The binder covers a largely helical surface of a putative transposase domain-containing protein from Bacillales, where hydrophobic side chains lie among polar ones and loops border the helices. The binder is a nanobody (VHH), and it meets this surface with its three binding loops, CDR1, CDR2 and CDR3.

Target sequence: MNLTLTAKIKINPTNEQAIILKETMNAYRKACNFVSEIIFHSKILTQAKLHNMTYRDLRSQFGLRSQMAQSVIKTVIAKYRTTKSNGHSWTLICFKKTSI

Starting nanobody: QVQLQESGGGLVQAGGSLRLSCAASGSLSDFNPVDWDRQAPGKQRELVATIFKHGPTDYADSVKGRFTISRDNAKNTVYLQMNSLKPEDTAVYYCNAKKTVTPSYVEQYWGQGTQVTVSS

Computed backbone of the complex, before any changes:
Amino acid sequence: MNLTLTAKIKINPTNEQAIILKETMNAYRKACNFVSEIIFHSKILTQAKLHNMTYRDLRSQFGLRSQMAQSVIKTVIAKYRTTKSNGHSWTLICFKKTSI
Amino acid sequence: QVQLQESGGGLVQAGGSLRLSCAASGSLSDFNPVDWDRQAPGKQRELVATIFKHGPTDYADSVKGRFTISRDNAKNTVYLQMNSLKPEDTAVYYCNAKKTVTPSYVEQYWGQGTQVTVSS
Repeated sequence: MNLTLTAKIKINPTNEQAIILKETMNAYRKACNFVSEIIFHSKILTQAKLHNMTYRDLRSQFGLRSQMAQSVIKTVIAKYRTTKSNGHSWTLICFKKTSI
Repeated sequence: QVQLQESGGGLVQAGGSLRLSCAASGSLSDFNPVDWDRQAPGKQRELVATIFKHGPTDYADSVKGRFTISRDNAKNTVYLQMNSLKPEDTAVYYCNAKKTVTPSYVEQYWGQGTQVTVSS
């Protein structure tokens, strides 16, 4: 724990880059959970329909650029499709913080 | 325990408008999504409109462009604005609020319904 944080602090010009990266990863994770709740309740897995429902909010509320917003949608769809094809029950999929 | 009360139904001529309200006794921030469903005599209950906590909405094809779902968090109320009403819209309209308690368990709260009748 402290060793990982110390290593990031030692690269001082990258401390600001590391903070920005962490904030971006946190926004991406929160956006994945936002899309996950929509898929879970609606059972919609069609990328075009989910884009129409969510894209503006992914850009505005989560601050994601176009490519990252599209990546969120594709990532969450893929996760639900994989879980379904493996025979697991339909449950809310939660995207967790990277542990450290 | 949350209670939902629908209001705003009634008799209206085709082409008219109505606004339905779903008032919650508690905070709507605990619920995601909130739906409007309807059931016409002799038909199955169908989903009409959905609003998610952060704003996304979805509509049945039969009402898209005519109906608008919205929410007012300060009043703990969800609305269904129904324009260009048709006799086919005649039904009891129900509000359904959902709360995910665990990833595998969703609590649902239903109102008693409000009758909408559209005359030709």

Numbering runs sequentially along each chain and follows no antibody scheme. All structures and all effects of sequence changes are inferred from computed predictions, not measured. Each variant is built on and compared with the parent, the best design so far, and every replacement is in the binder.

We begin with P to I at position 33, G to V at position 55 and S to I at position 104: a far worse predicted binder. In the parent, P33 of CDR1 rests on target H41, G55 has no lasting contact, and S104 grazes target T91. The variant cannot be placed reliably on the target. Removing a proline and a glycine may reshape the loops, but no single replacement can be blamed.

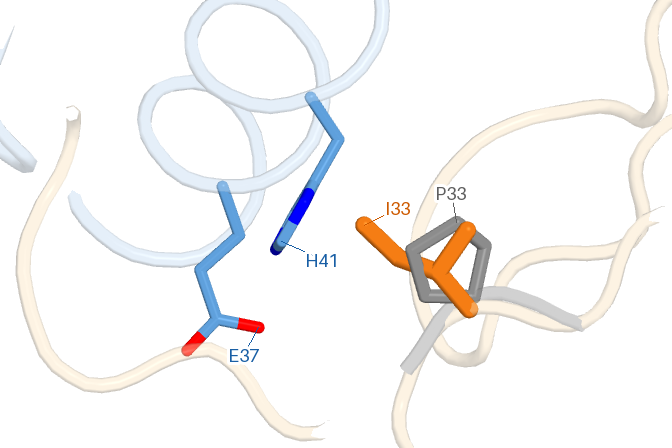
P to I at position 33, overlaid on the parent's pose, with the old side chain gray, the new one orange and target E37 and H41 blue. Only one of the repeated predictions is pictured each time, with dashes for its possible hydrogen bonds; some don't hold up in repeat predictions, and the text doesn't count them.

With F to W at position 52 and T to M at position 57, predicted binding is greatly diminished. The parent's F52, in CDR2, nestles against target I38, H41 and M53, while its T57 only brushes that methionine. Both new side chains are larger, so crowding is plausible, though there is no dependable pose to show it.

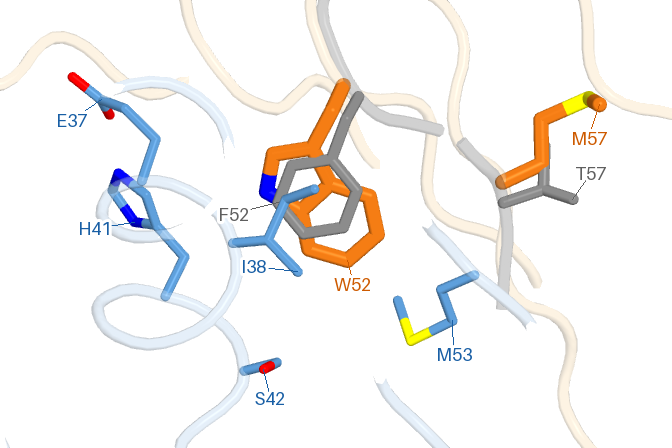
F to W at position 52 and T to M at position 57, near target I38, H41 and M53.

Relative to the parent, F to Y at position 52 with P to V at position 56 strengthens the modelled association. Y52 keeps only target I38 of the ring's former partners, but V56 retains the proline's contacts with target F34 and I38 and adds M53. Broader hydrophobic packing by valine may outweigh the ring's losses, although the two effects are not separated. This variant becomes the parent.

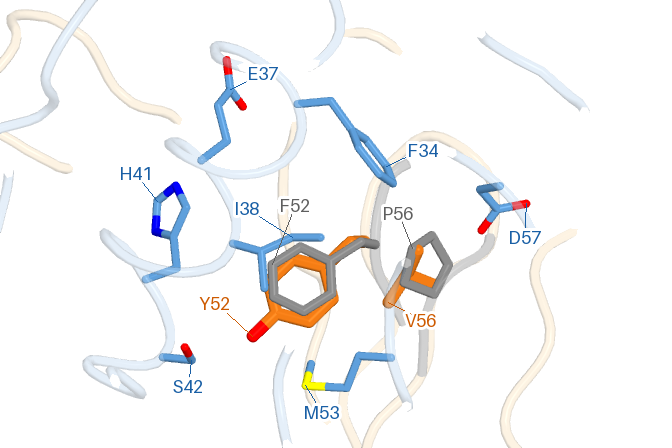
F to Y at position 52 and P to V at position 56, near target F34, I38 and M53.

When it comes to P to E at position 33, D to R at position 58 and S to M at position 104, predicted binding gets much worse. The parent's D58 forms a salt bridge with target K49, which arginine would instead repel, and glutamate at binder position 33 would lie near the acidic target E37. These remain inferences, since no clear binding arrangement emerges.

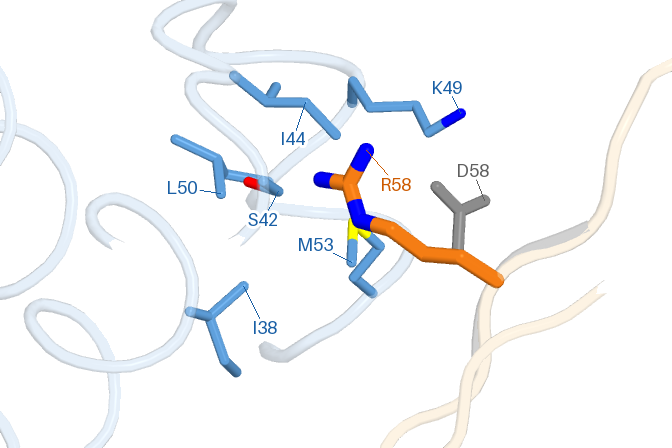
D to R at position 58, overlaid on the parent's pose near target I44, K49 and M53.

The variant with P to Q at position 33, T to I at position 100 and P to Y at position 103 is expected to bind far less tightly. In the parent's CDR3, T100 hydrogen-bonds to target H41, and P103 lies against target L92, with a hydrogen bond joining their backbones. Isoleucine lacks the hydroxyl and tyrosine lacks proline's rigidity, which, along with the CDR1 change, may explain the uncertain placement.

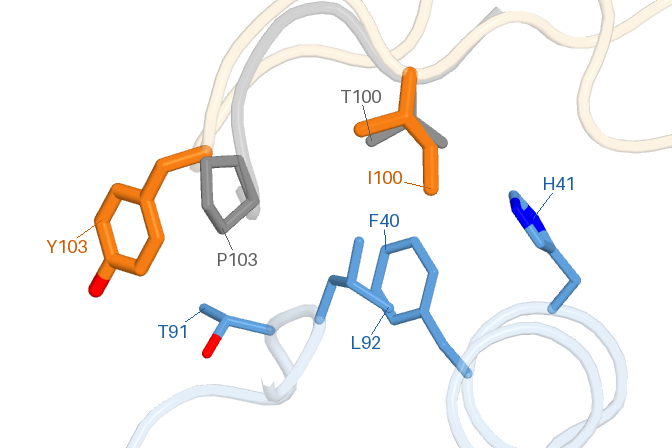
T to I at position 100 and P to Y at position 103, overlaid on the parent's pose near target H41 and L92.

Under Y to F at position 52, V to P at position 56 and D to L at position 58, computed binding is improved. F52 regains target H41, and P56 keeps the valine's partners. L58 gives up the salt bridge to target K49 but packs against target I44 as well as M53. Elsewhere, binder N32 loses its hydrogen bond to target E37.

This new parent differs from the start only at position 58, so its advantage over the start belongs to leucine. Covering hydrophobic surface is probably worth more here than a salt bridge that competes with water.

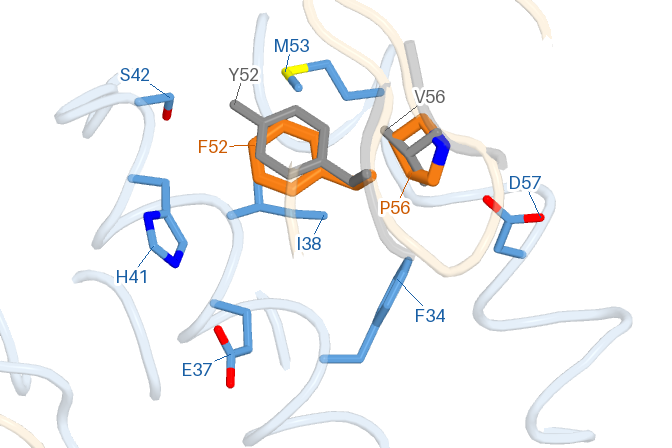
Y to F at position 52 and V to P at position 56, near target F34, I38, H41 and M53.

Next come F to R at position 52, L to N at position 58 and S to G at position 104: a much poorer predicted binder. The model finds no convincing complex. The parent's F52 and L58 cover target I38, I44 and M53, a greasy patch where charged or polar groups would probably shed water for little return.

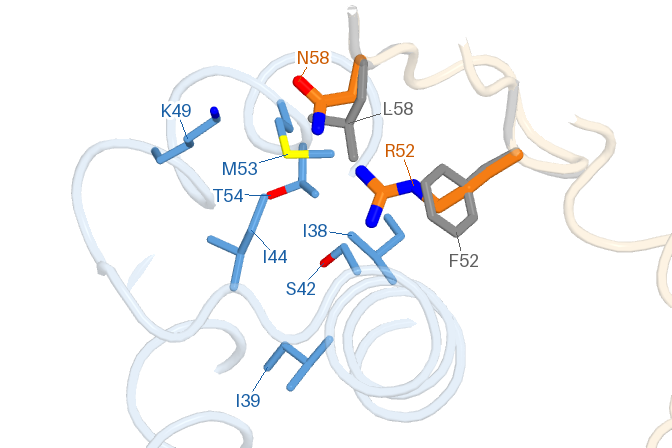
F to R at position 52 and L to N at position 58, overlaid on the parent's pose near target I38, I44 and M53.

With P to G at position 33, F to D at position 52 and P to L at position 103, modelled binding is sharply diminished. The parent's P33 and F52 both lean on target H41, and its P103 on target L92. Looser loops and a charge facing target I38 could each explain why no settled pose appears.

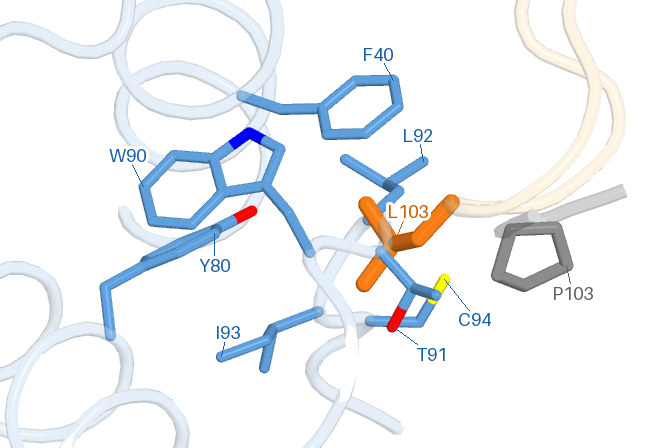
P to L at position 103, overlaid on the parent's pose near target T91, L92 and C94.

Compared with the parent, T to P at position 57 with K to G at position 98 greatly weakens the predicted association. T57 and K98 merely skim target M53 and H41, respectively, so contacts do not explain the loss of a reliable pose. Proline restricts a backbone and glycine frees it, and either might displace neighbouring residues.

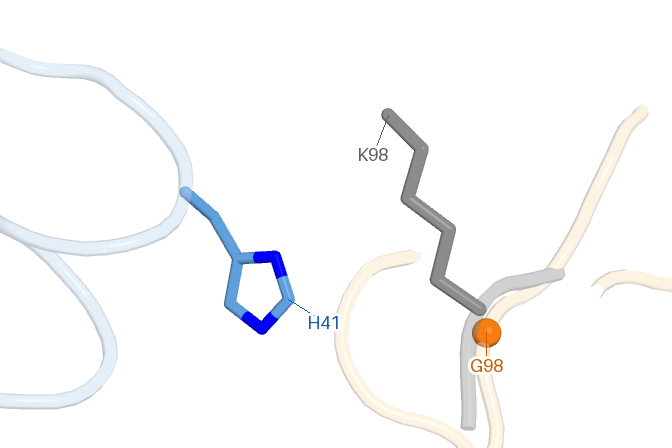
K to G at position 98, overlaid on the parent's pose near target H41.

As for F to Y at position 52 with S to E at position 104, expected binding gets far worse. The parent's F52 contacts target I38 and H41, and its S104 hardly reaches target T91; the variant's contacts are uncertain. Y52 appeared earlier in an improved design, so the cause may be the new charge, or tyrosine fitting less well alongside binder P56 and L58.

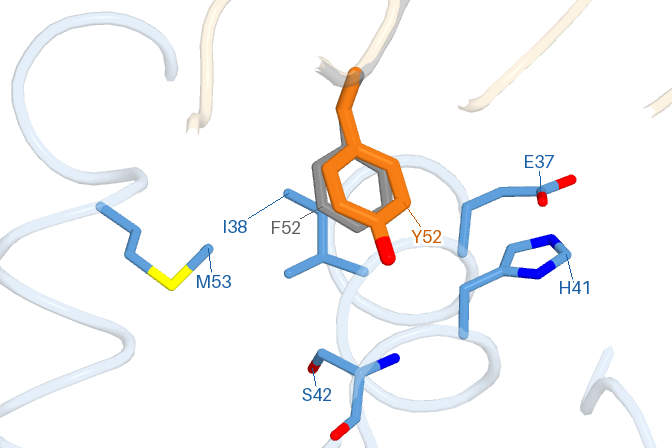
F to Y at position 52, overlaid on the parent's pose near target I38 and H41.

A variant carrying T to S at position 57, L to Y at position 58 and P to Y at position 103 is predicted to hold the target much less tightly. Bulky rings replace the smaller side chains that fit against target I44, M53 and L92. They may be hard to accommodate, but the modelled complex is too doubtful to tell.

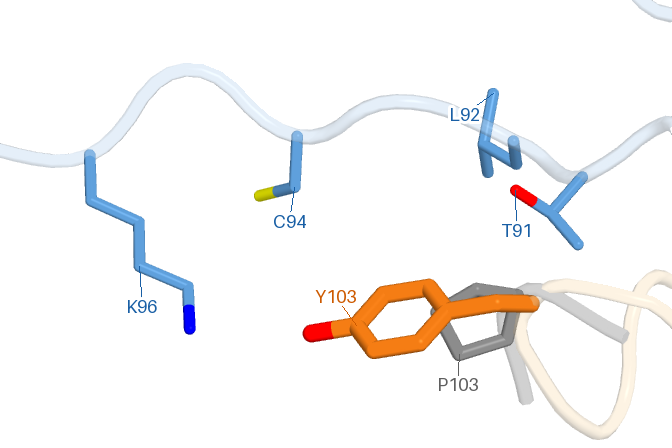
P to Y at position 103, near target T91, L92 and C94.

Predicted binding under F to Y at position 52, H to R at position 54 and S to G at position 104 is severely impaired. The parent's H54 sits against target F34 and hydrogen-bonds to target Q61, while its F52 covers target I38 and H41. Without a trustworthy pose, disturbance of these contacts cannot be distinguished from added flexibility in CDR3.

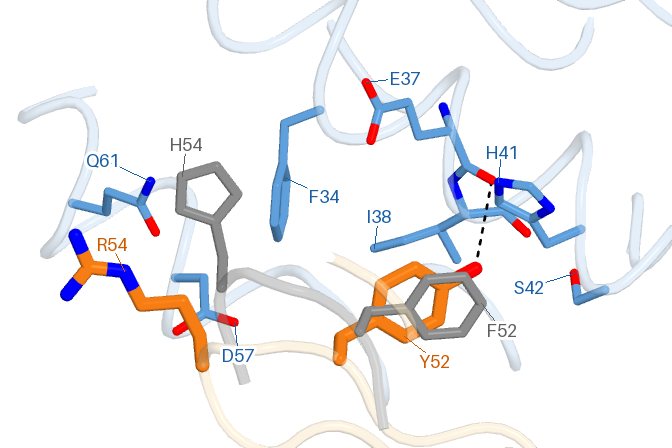
H to R at position 54 and F to Y at position 52, near target F34, I38 and Q61.

Now H to R at position 54 and Y to R at position 105: a better predicted binder. R54 keeps the contact with target F34 and the hydrogen bonds to Q61, and adds packing against target Q61 and F62. Arginine's long side chain offers hydrocarbon surface as well as a polar tip. Binder position 105 has no persistent contact before or after, so R54 is the likelier contributor, though it is not tested alone. Both replacements pass into the new parent.

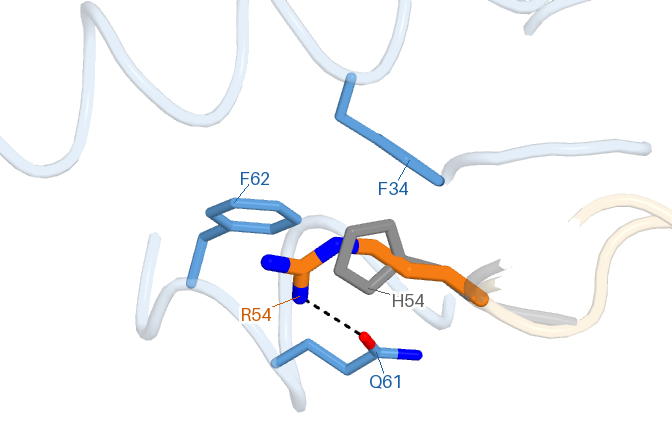
H to R at position 54, near target F34, Q61 and F62.

With N to A at position 32, L to I at position 58 and T to S at position 100, computed binding is much diminished. A32 keeps a backbone hydrogen bond to target H41 but loses the bond to target E37, which this parent has regained. I58 touches target M53 but misses I44, and S100 no longer hydrogen-bonds to target H41. Binder K98 settles onto that histidine, while R54 stops packing against target Q61. Even similar side chains can miss their predecessors' contacts.

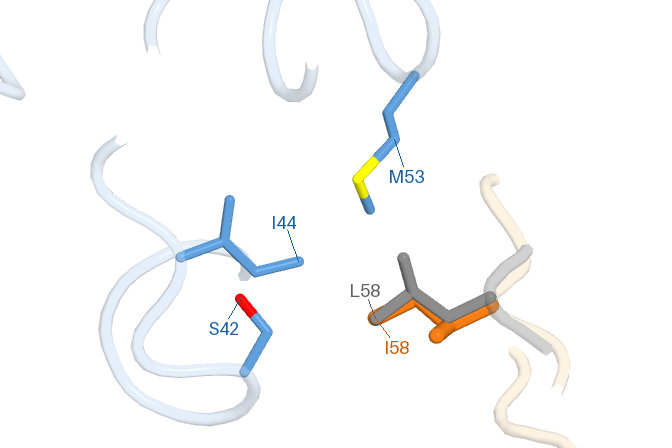
L to I at position 58, near target S42, I44 and M53.

Against the parent, F to M at position 52 with P to S at position 103 weakens the modelled association a great deal. M52 reaches target E37 and I38 but leaves H41. S103 preserves the backbone bond to target L92 without proline's packing. Binder T100 also loses its bond to target H41, and R54 its backbone bond and packing with target Q61, suggesting a shift across the interface.

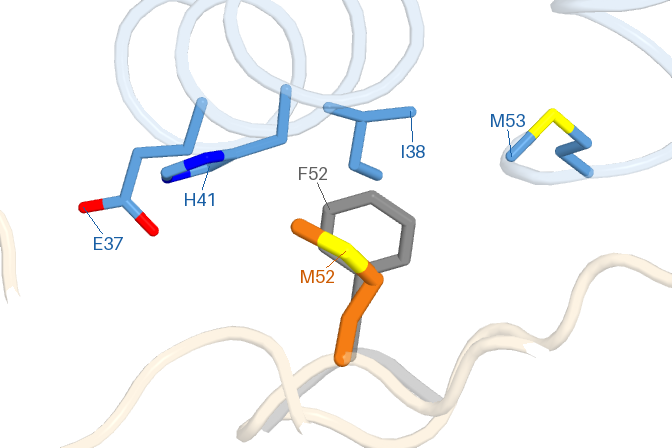
F to M at position 52, near target E37, I38, H41 and M53.

Turning to R to H at position 54 with L to D at position 58, predicted binding gets far worse. H54 retains only the contact with target F34 and the backbone bond to Q61. D58 recovers the salt bridge to target K49 but leaves I44 and M53. The charge pair apparently cannot repay the contacts lost at the two sites.

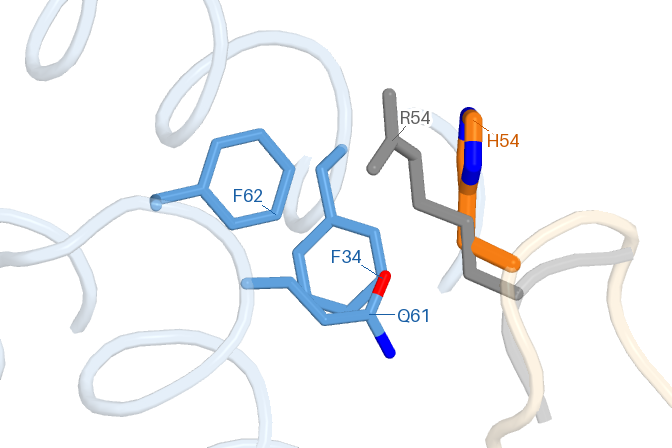
R to H at position 54, near target F34, Q61 and F62.

The best design overall carries H to R at position 54, D to L at position 58 and Y to R at position 105. Its interface is modelled with confidence, and it is predicted to bind far better than the start.

Final nanobody: QVQLQESGGGLVQAGGSLRLSCAASGSLSDFNPVDWDRQAPGKQRELVATIFKRGPTLYADSVKGRFTISRDNAKNTVYLQMNSLKPEDTAVYYCNAKKTVTPSRVEQYWGQGTQVTVSS

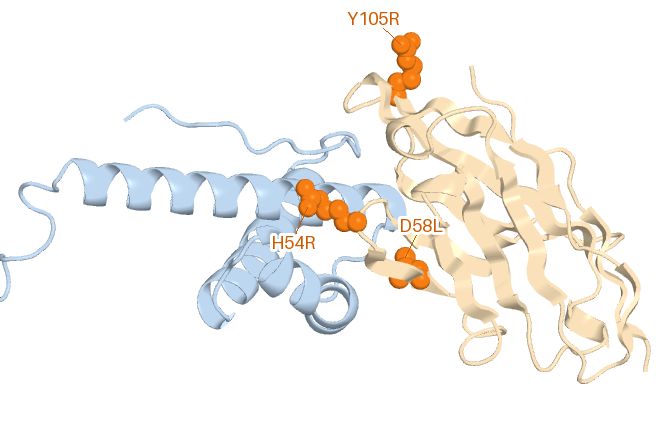
The final complex, with the target pale blue, the binder pale orange and side chains that differ from the start as orange spheres.

The predictions favor a binder whose CDR2 covers the target's hydrophobic patch: phenylalanine at position 52 on target I38 and H41, compact proline or perhaps valine at 56 on target F34, I38 and M53, and leucine at 58 on target I44 and M53. Arginine at 54, favored in company with arginine at 105, extends the packing to target Q61 and F62. In the other loops, binder N32 and T100 supply hydrogen bonds around target E37 and H41, P33 and V106 add nonpolar contact with that histidine, and P103 holds target L92.

The predictions disfavor combinations that remove the prolines at 33 or 103, put charged or larger side chains at 52 or 58, or introduce glycine or proline near the interface. Because those replacements come in groups, each warning applies more firmly to the combination than to any one member.